# Mutating a minibinder against an actinomycete Rieske subunit

The starting design is an 89-residue minibinder that rests its third and fourth helices against loops of the target, the Rieske iron-sulfur subunit of the cytochrome bc1 complex from Actinomycetes.

Target sequence: MLGPSADVAVHSGKVYTTEQVVVTQPVAGSFKAFTSICTHKQCQVGSVENDQIICPCHGSRYSAVDGSVLKGPATLPLAPKTITVAAGKITLD

Starting design: MSRAEAERMSPAEMLRAVREMRREAEEIRNGPKGGIREAIRTIDRMIEIELAFAQILRRRGIPDPKLEAEIQSTADFGSDVIDELKALQ

On helix 3, I47, L51, A54 and R58 cover the target stretch from V69 to P77, and Q55 hydrogen-bonds to its backbone. On helix 4, I71, Q72 and S79 meet the same stretch, while D76, D80 and D83 pair with target H40, K41 and H58, respectively. All structures and outcomes here are computed, and none has been measured.

## Q to L at position 72, A to Y at position 75

Binder Q72 hydrogen-bonds to target T75 and the P73 backbone, while binder A75 only grazes those residues. The predicted effect on binding is strongly detrimental. No reliable pose emerges. Leucine cannot make glutamine's hydrogen bonds, and tyrosine may crowd the loop.

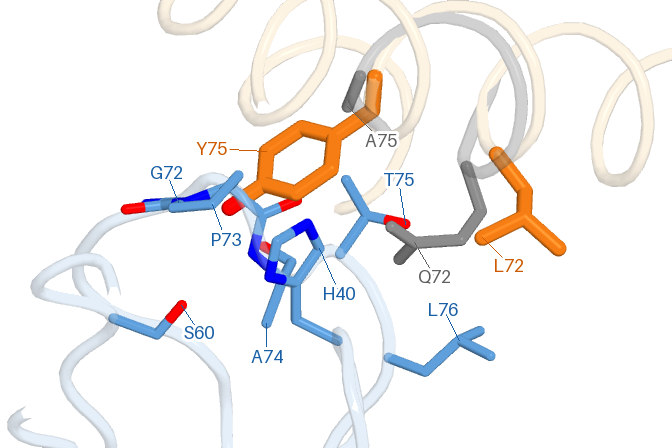
Q72L and A75Y laid onto the earlier pose near target P73 and T75, with old side chains gray, new ones orange and target residues blue. In every panel, a dashed line is a polar contact in that particular model; the text goes by what most predictions agree on, which may be fewer bonds.

## L to A at position 51, S to K at position 79

Binder L51 lies against target V69, K71 and T75, and binder S79 against target P73. Scoring this pair suggests much poorer binding. The mutant cannot be placed with confidence; lost hydrophobic surface or a long lysine beside the proline could be responsible.

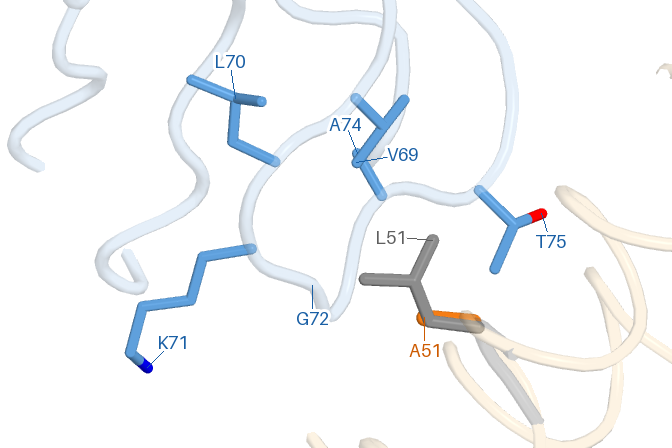
L51A laid onto the earlier pose beside target V69, K71 and T75.

## L to V at position 51, A to F at position 75

This mutant shortens the leucine covering target V69 and enlarges the alanine near target P73. Flagging the pair: probably far looser than the incumbent, by prediction. Its placement is uncertain, and a second aromatic at binder position 75 hints at limited room there.

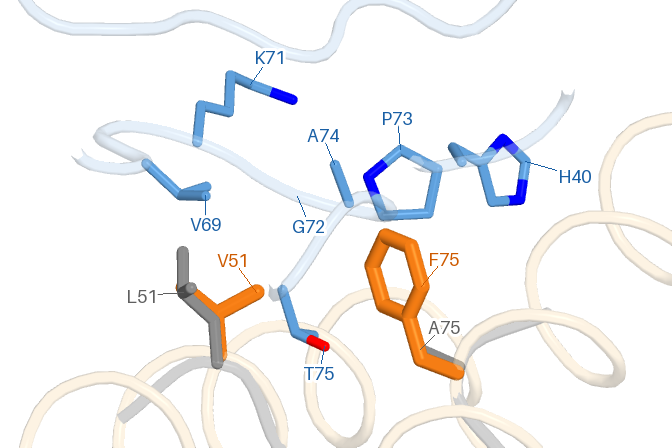
L51V and A75F overlaid on the earlier pose near target V69, P73 and T75.

## D to N at position 76, D to Q at position 80

Binder D76 hydrogen-bonds to target H40, and binder D80 forms a salt bridge with target K41. Logged both amides. Predicted affinity: sharply worsened. There is no dependable pose, but neutral glutamine cannot form the salt bridge, a plausible cost.

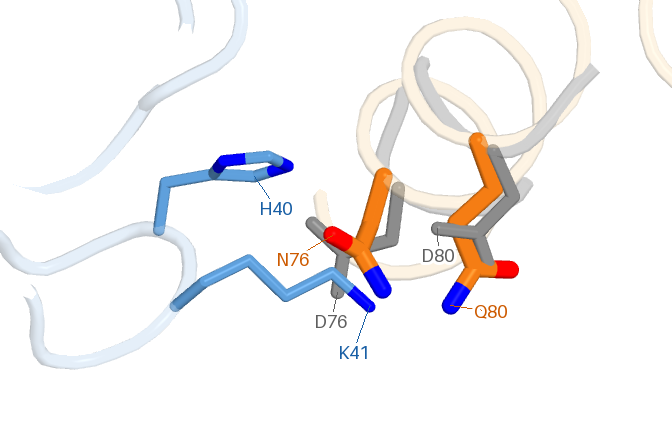
D76N and D80Q overlaid on the earlier pose by target H40 and K41.

## A to L at position 75, D to E at position 76, D to N at position 80

The same aspartates, partners of target H40 and K41, change along with the alanine near target P73. In a word, the prediction is worse, and by a wide margin. No convincing complex forms. Keeping an acid at 76 apparently cannot offset the added bulk or the lost charge at 80.

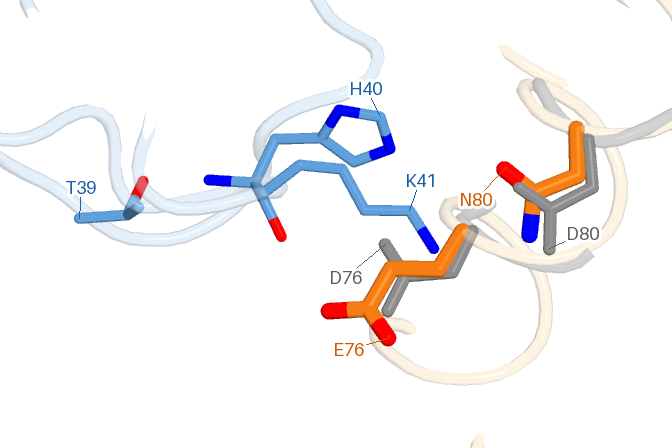
D76E and D80N laid onto the earlier pose near target T39, H40 and K41.

## L to I at position 51, R to S at position 58, Q to W at position 72

Binder L51 covers target V69, R58 leans on target P77, and Q72 bonds to target P73 and T75. Comment on the model: this seems to hurt binding badly. The pose is unresolved. Bulky tryptophan replacing a polar contact is one suspect among three.

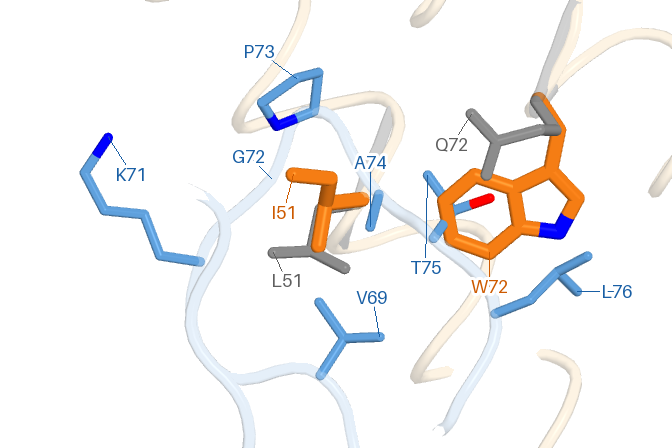
Q72W and L51I overlaid on the earlier pose near target V69, P73 and T75.

## L to V at position 51, S to D at position 79, D to E at position 83

Binder L51 and S79 rest on target V69 and P73, and D83 hydrogen-bonds to target H58. The computed effect on binding is severely detrimental. No trustworthy contacts can be read, though pressing a carboxylate against proline would probably be costly.

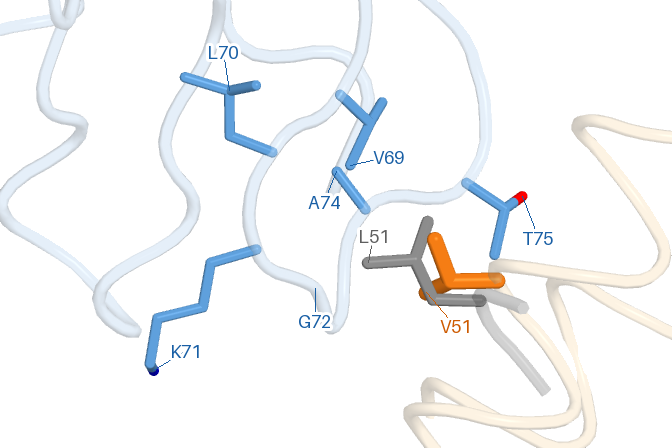
L51V with target V69, K71 and T75.

## L to V at position 51, Q to R at position 55

On helix 3, L51 spans target V69, K71 and T75, and Q55 bonds to the V69 backbone. Scoring these mutations suggests better binding, and this mutant becomes the incumbent.

V51 packs only against target V69, and R55 keeps the backbone hydrogen bond. Arginine's long reach and several donor groups may suit an exposed carbonyl, though neither mutation is isolated. Valine is evidently tolerable here, which casts suspicion on its earlier companions.

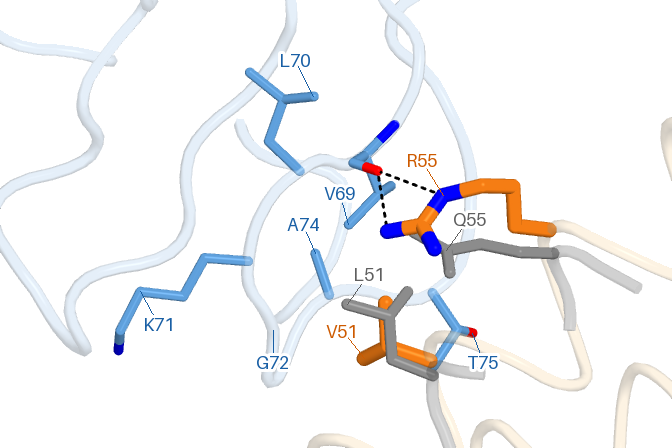
L51V and Q55R beside target V69, L70 and K71.

## R to E at position 55, D to S at position 80

Binder R55 holds the target's V69 backbone, and D80 pairs with target K41. Flagging these: probably looser than the incumbent in the model. Neither new residue keeps a steady contact. Glutamate cannot donate to a carbonyl, and serine has no charge. Binder Q72 and A75 gain contacts with target P73, apparently without compensating.

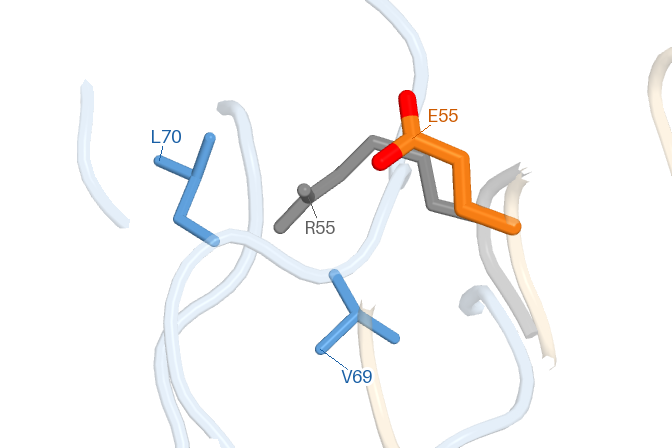
R55E near target V69 and L70.

## I to T at position 47, S to A at position 79, D to K at position 83

Binder I47 covers target G72 and P73, S79 also meets that proline, and D83 bonds to target H58. Logged all three. Expected affinity: worsened.

A79 still meets the proline, but T47 keeps only the glycine and K83 has no stable partner. The salt bridge from binder D80 to target K41 also disappears, so the lysine may be disturbing this acidic patch.

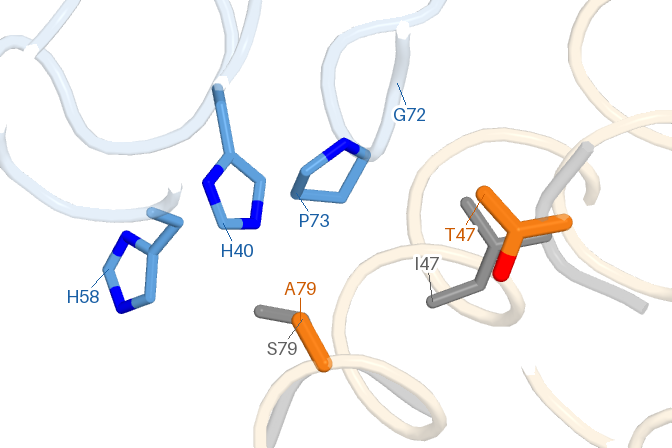
S79A and I47T with target H58, G72 and P73.

## I to G at position 47, A to L at position 54

Binder I47 sits on target G72 and P73, and A54 on target T75. Summed up briefly, predicted binding is much worse. No credible pose results. Glycine removes packing and may loosen helix 3, while leucine may overfill alanine's space.

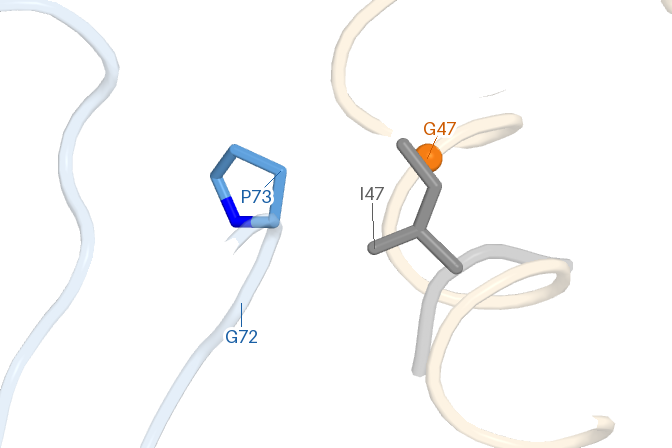
I47G by target G72 and P73.

## R to K at position 29, R to H at position 58, D to S at position 76

Binder R29, on helix 2, has no lasting target contact; R58 rests on target P77, and D76 bonds to target H40. Comment on the prediction: this seems to help binding greatly. All three mutations join V51 and R55 in the new incumbent.

Binder K29 and H58 make no steady contacts, S76 only brushes target H40 and K41, and V51 loses its packing against target V69. These contacts do not explain the gain. Serine might be cheaper to shield from water than aspartate, but no single mutation can take the credit.

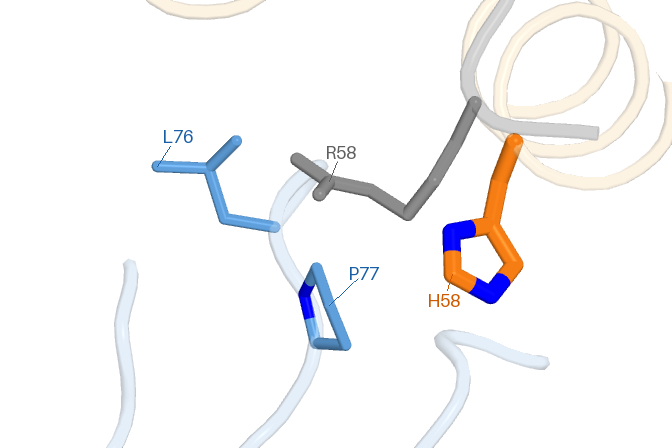
Binder R58H near target L76 and P77.

## S to N at position 76, D to Q at position 80

Binder S76 skims target H40 and K41, and D80 bridges to that lysine. The modelled effect on binding is heavily detrimental. N76 and Q80 make only glancing contacts, and the missing salt bridge is a likely cause.

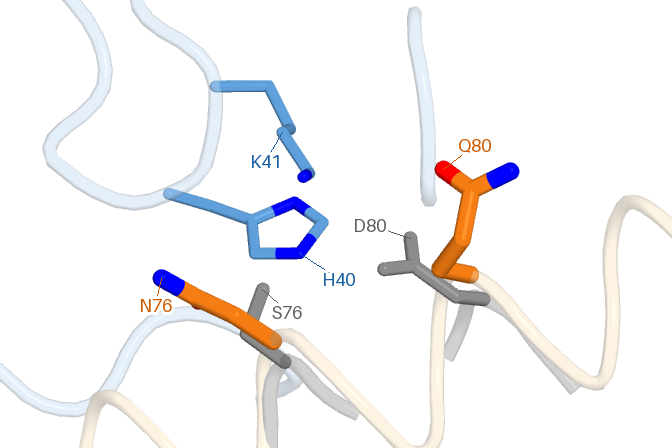
S76N and D80Q facing target H40 and K41.

## D to E at position 80, D to Q at position 83

These binder aspartates engage target K41 and H58. Scoring the pair suggests poorer binding. E80 preserves the salt bridge, but Q83 scarcely reaches the histidine, so that lost hydrogen bond may matter. Contacts also rearrange around binder I47, V51 and Q72, blurring the cause.

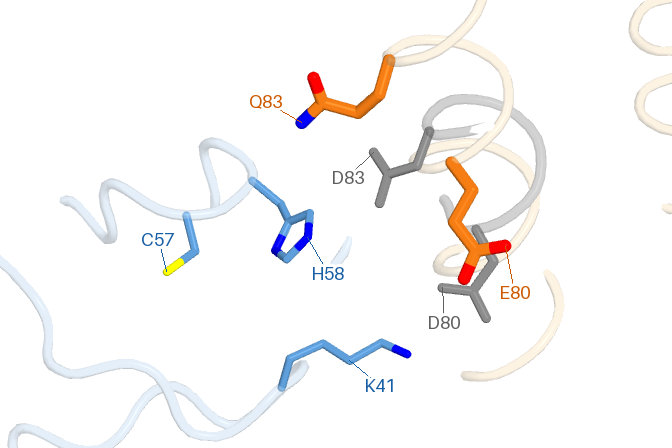
D80E and D83Q with target K41, C57 and H58.

## M to P at position 1, R to Q at position 55, A to V at position 75

Binder M1 lies in a loop with no steady target contact, R55 bonds to target V69, and A75 grazes target P73 and T75. Flagging the trio: predicted to be far looser than the incumbent.

P1 stays unengaged, and Q55 lacks the backbone bond. Binder V75 and V51 now press on target P73 while S79 loses it, and S76 bonds to target K41. The added contacts seem not to replace those lost.

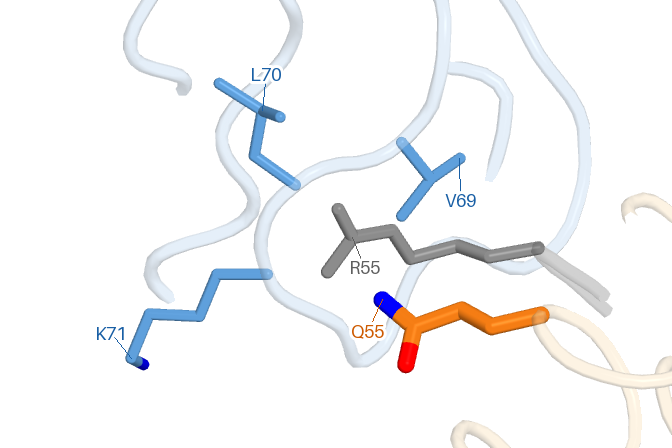
R55Q alongside target V69, L70 and K71.

## V to A at position 51, Q to R at position 72, D to E at position 83

Binder V51 lightly touches the target loop, Q72 now lies against target L76, and D83 bonds to target H58. Logged these mutations. Computed affinity: greatly worsened.

A51 and R72 keep similar contacts, and binder A75 settles on target P73. E83 touches the histidine without hydrogen-bonding, suggesting that the acid's length matters.

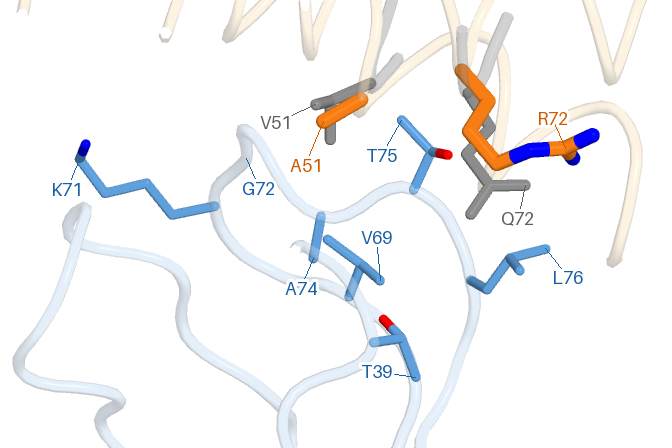
Q72R and V51A near target V69, T75 and L76.

## R to V at position 55, D to F at position 80

The binder's polar links to target V69 and K41 both give way to hydrophobic side chains. My short verdict on predicted binding: far worse. V55 hardly reaches the target, F80 finds no steady partner, and the pose shifts, with binder Q72 leaving target L76. Those links may help hold the binder in register.

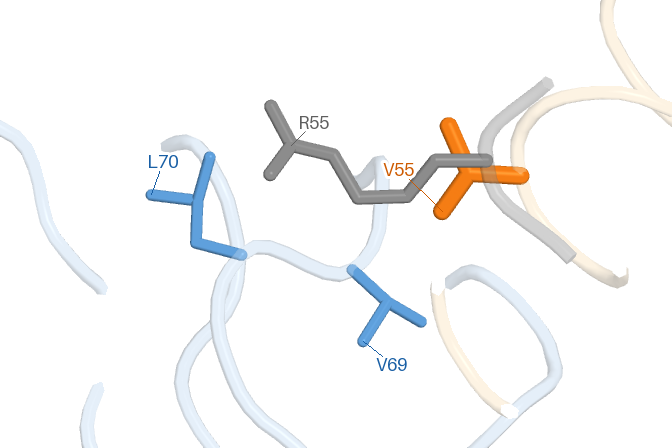
R55V beside target V69 and L70.

## R to Q at position 55, I to V at position 71, D to E at position 80

Binder R55, I71 and D80 contact target V69, T75 and K41, respectively. Comment on the computed result: this seems to hurt binding substantially. No reliable pose is available to explain it, though modest changes at three contact points may add up.

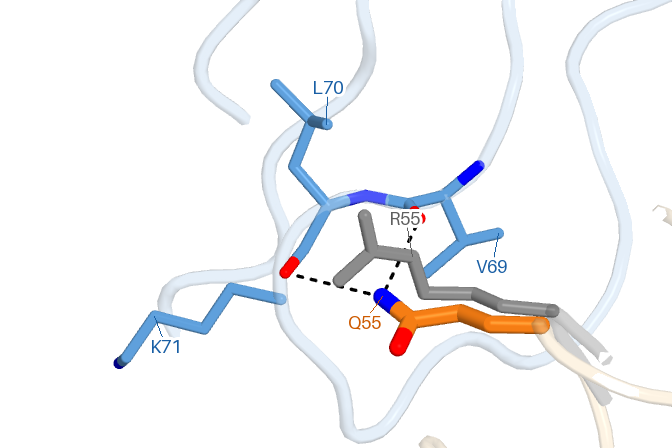
R55Q with target V69, L70 and K71.

## The final design and what the target wants

The best design overall carries R29K, L51V, Q55R, R58H and D76S. It has a confidently modelled interface and is predicted to bind far better than the start.

Final sequence: MSRAEAERMSPAEMLRAVREMRREAEEIKNGPKGGIREAIRTIDRMIEIEVAFARILHRRGIPDPKLEAEIQSTASFGSDVIDELKALQ

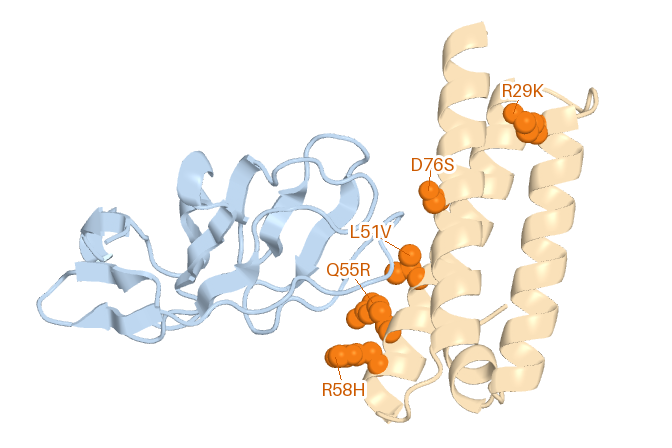
The final complex, with the target pale blue, the binder pale orange and side chains that differ from the start as orange spheres.

The predictions favor three polar anchors on the binder: arginine at 55 for the target's V69 backbone, aspartate at 80 for target K41, and aspartate at 83 for target H58. Every mutant that replaces one fares worse, though always alongside other mutations. The favored packing puts binder I47 and S79 on target P73, binder A54 and I71 on target T75, and binder Q72 on target L76.

Small residues appear to suit binder positions 75 and 76, valine suffices at 51, and the starting contacts from 58 and 76 look dispensable. The predictions discourage combinations that add bulk at 54 or 75, put charge at 79, shrink 47, replace Q72, or neutralize or lengthen the aspartates at 80 and 83.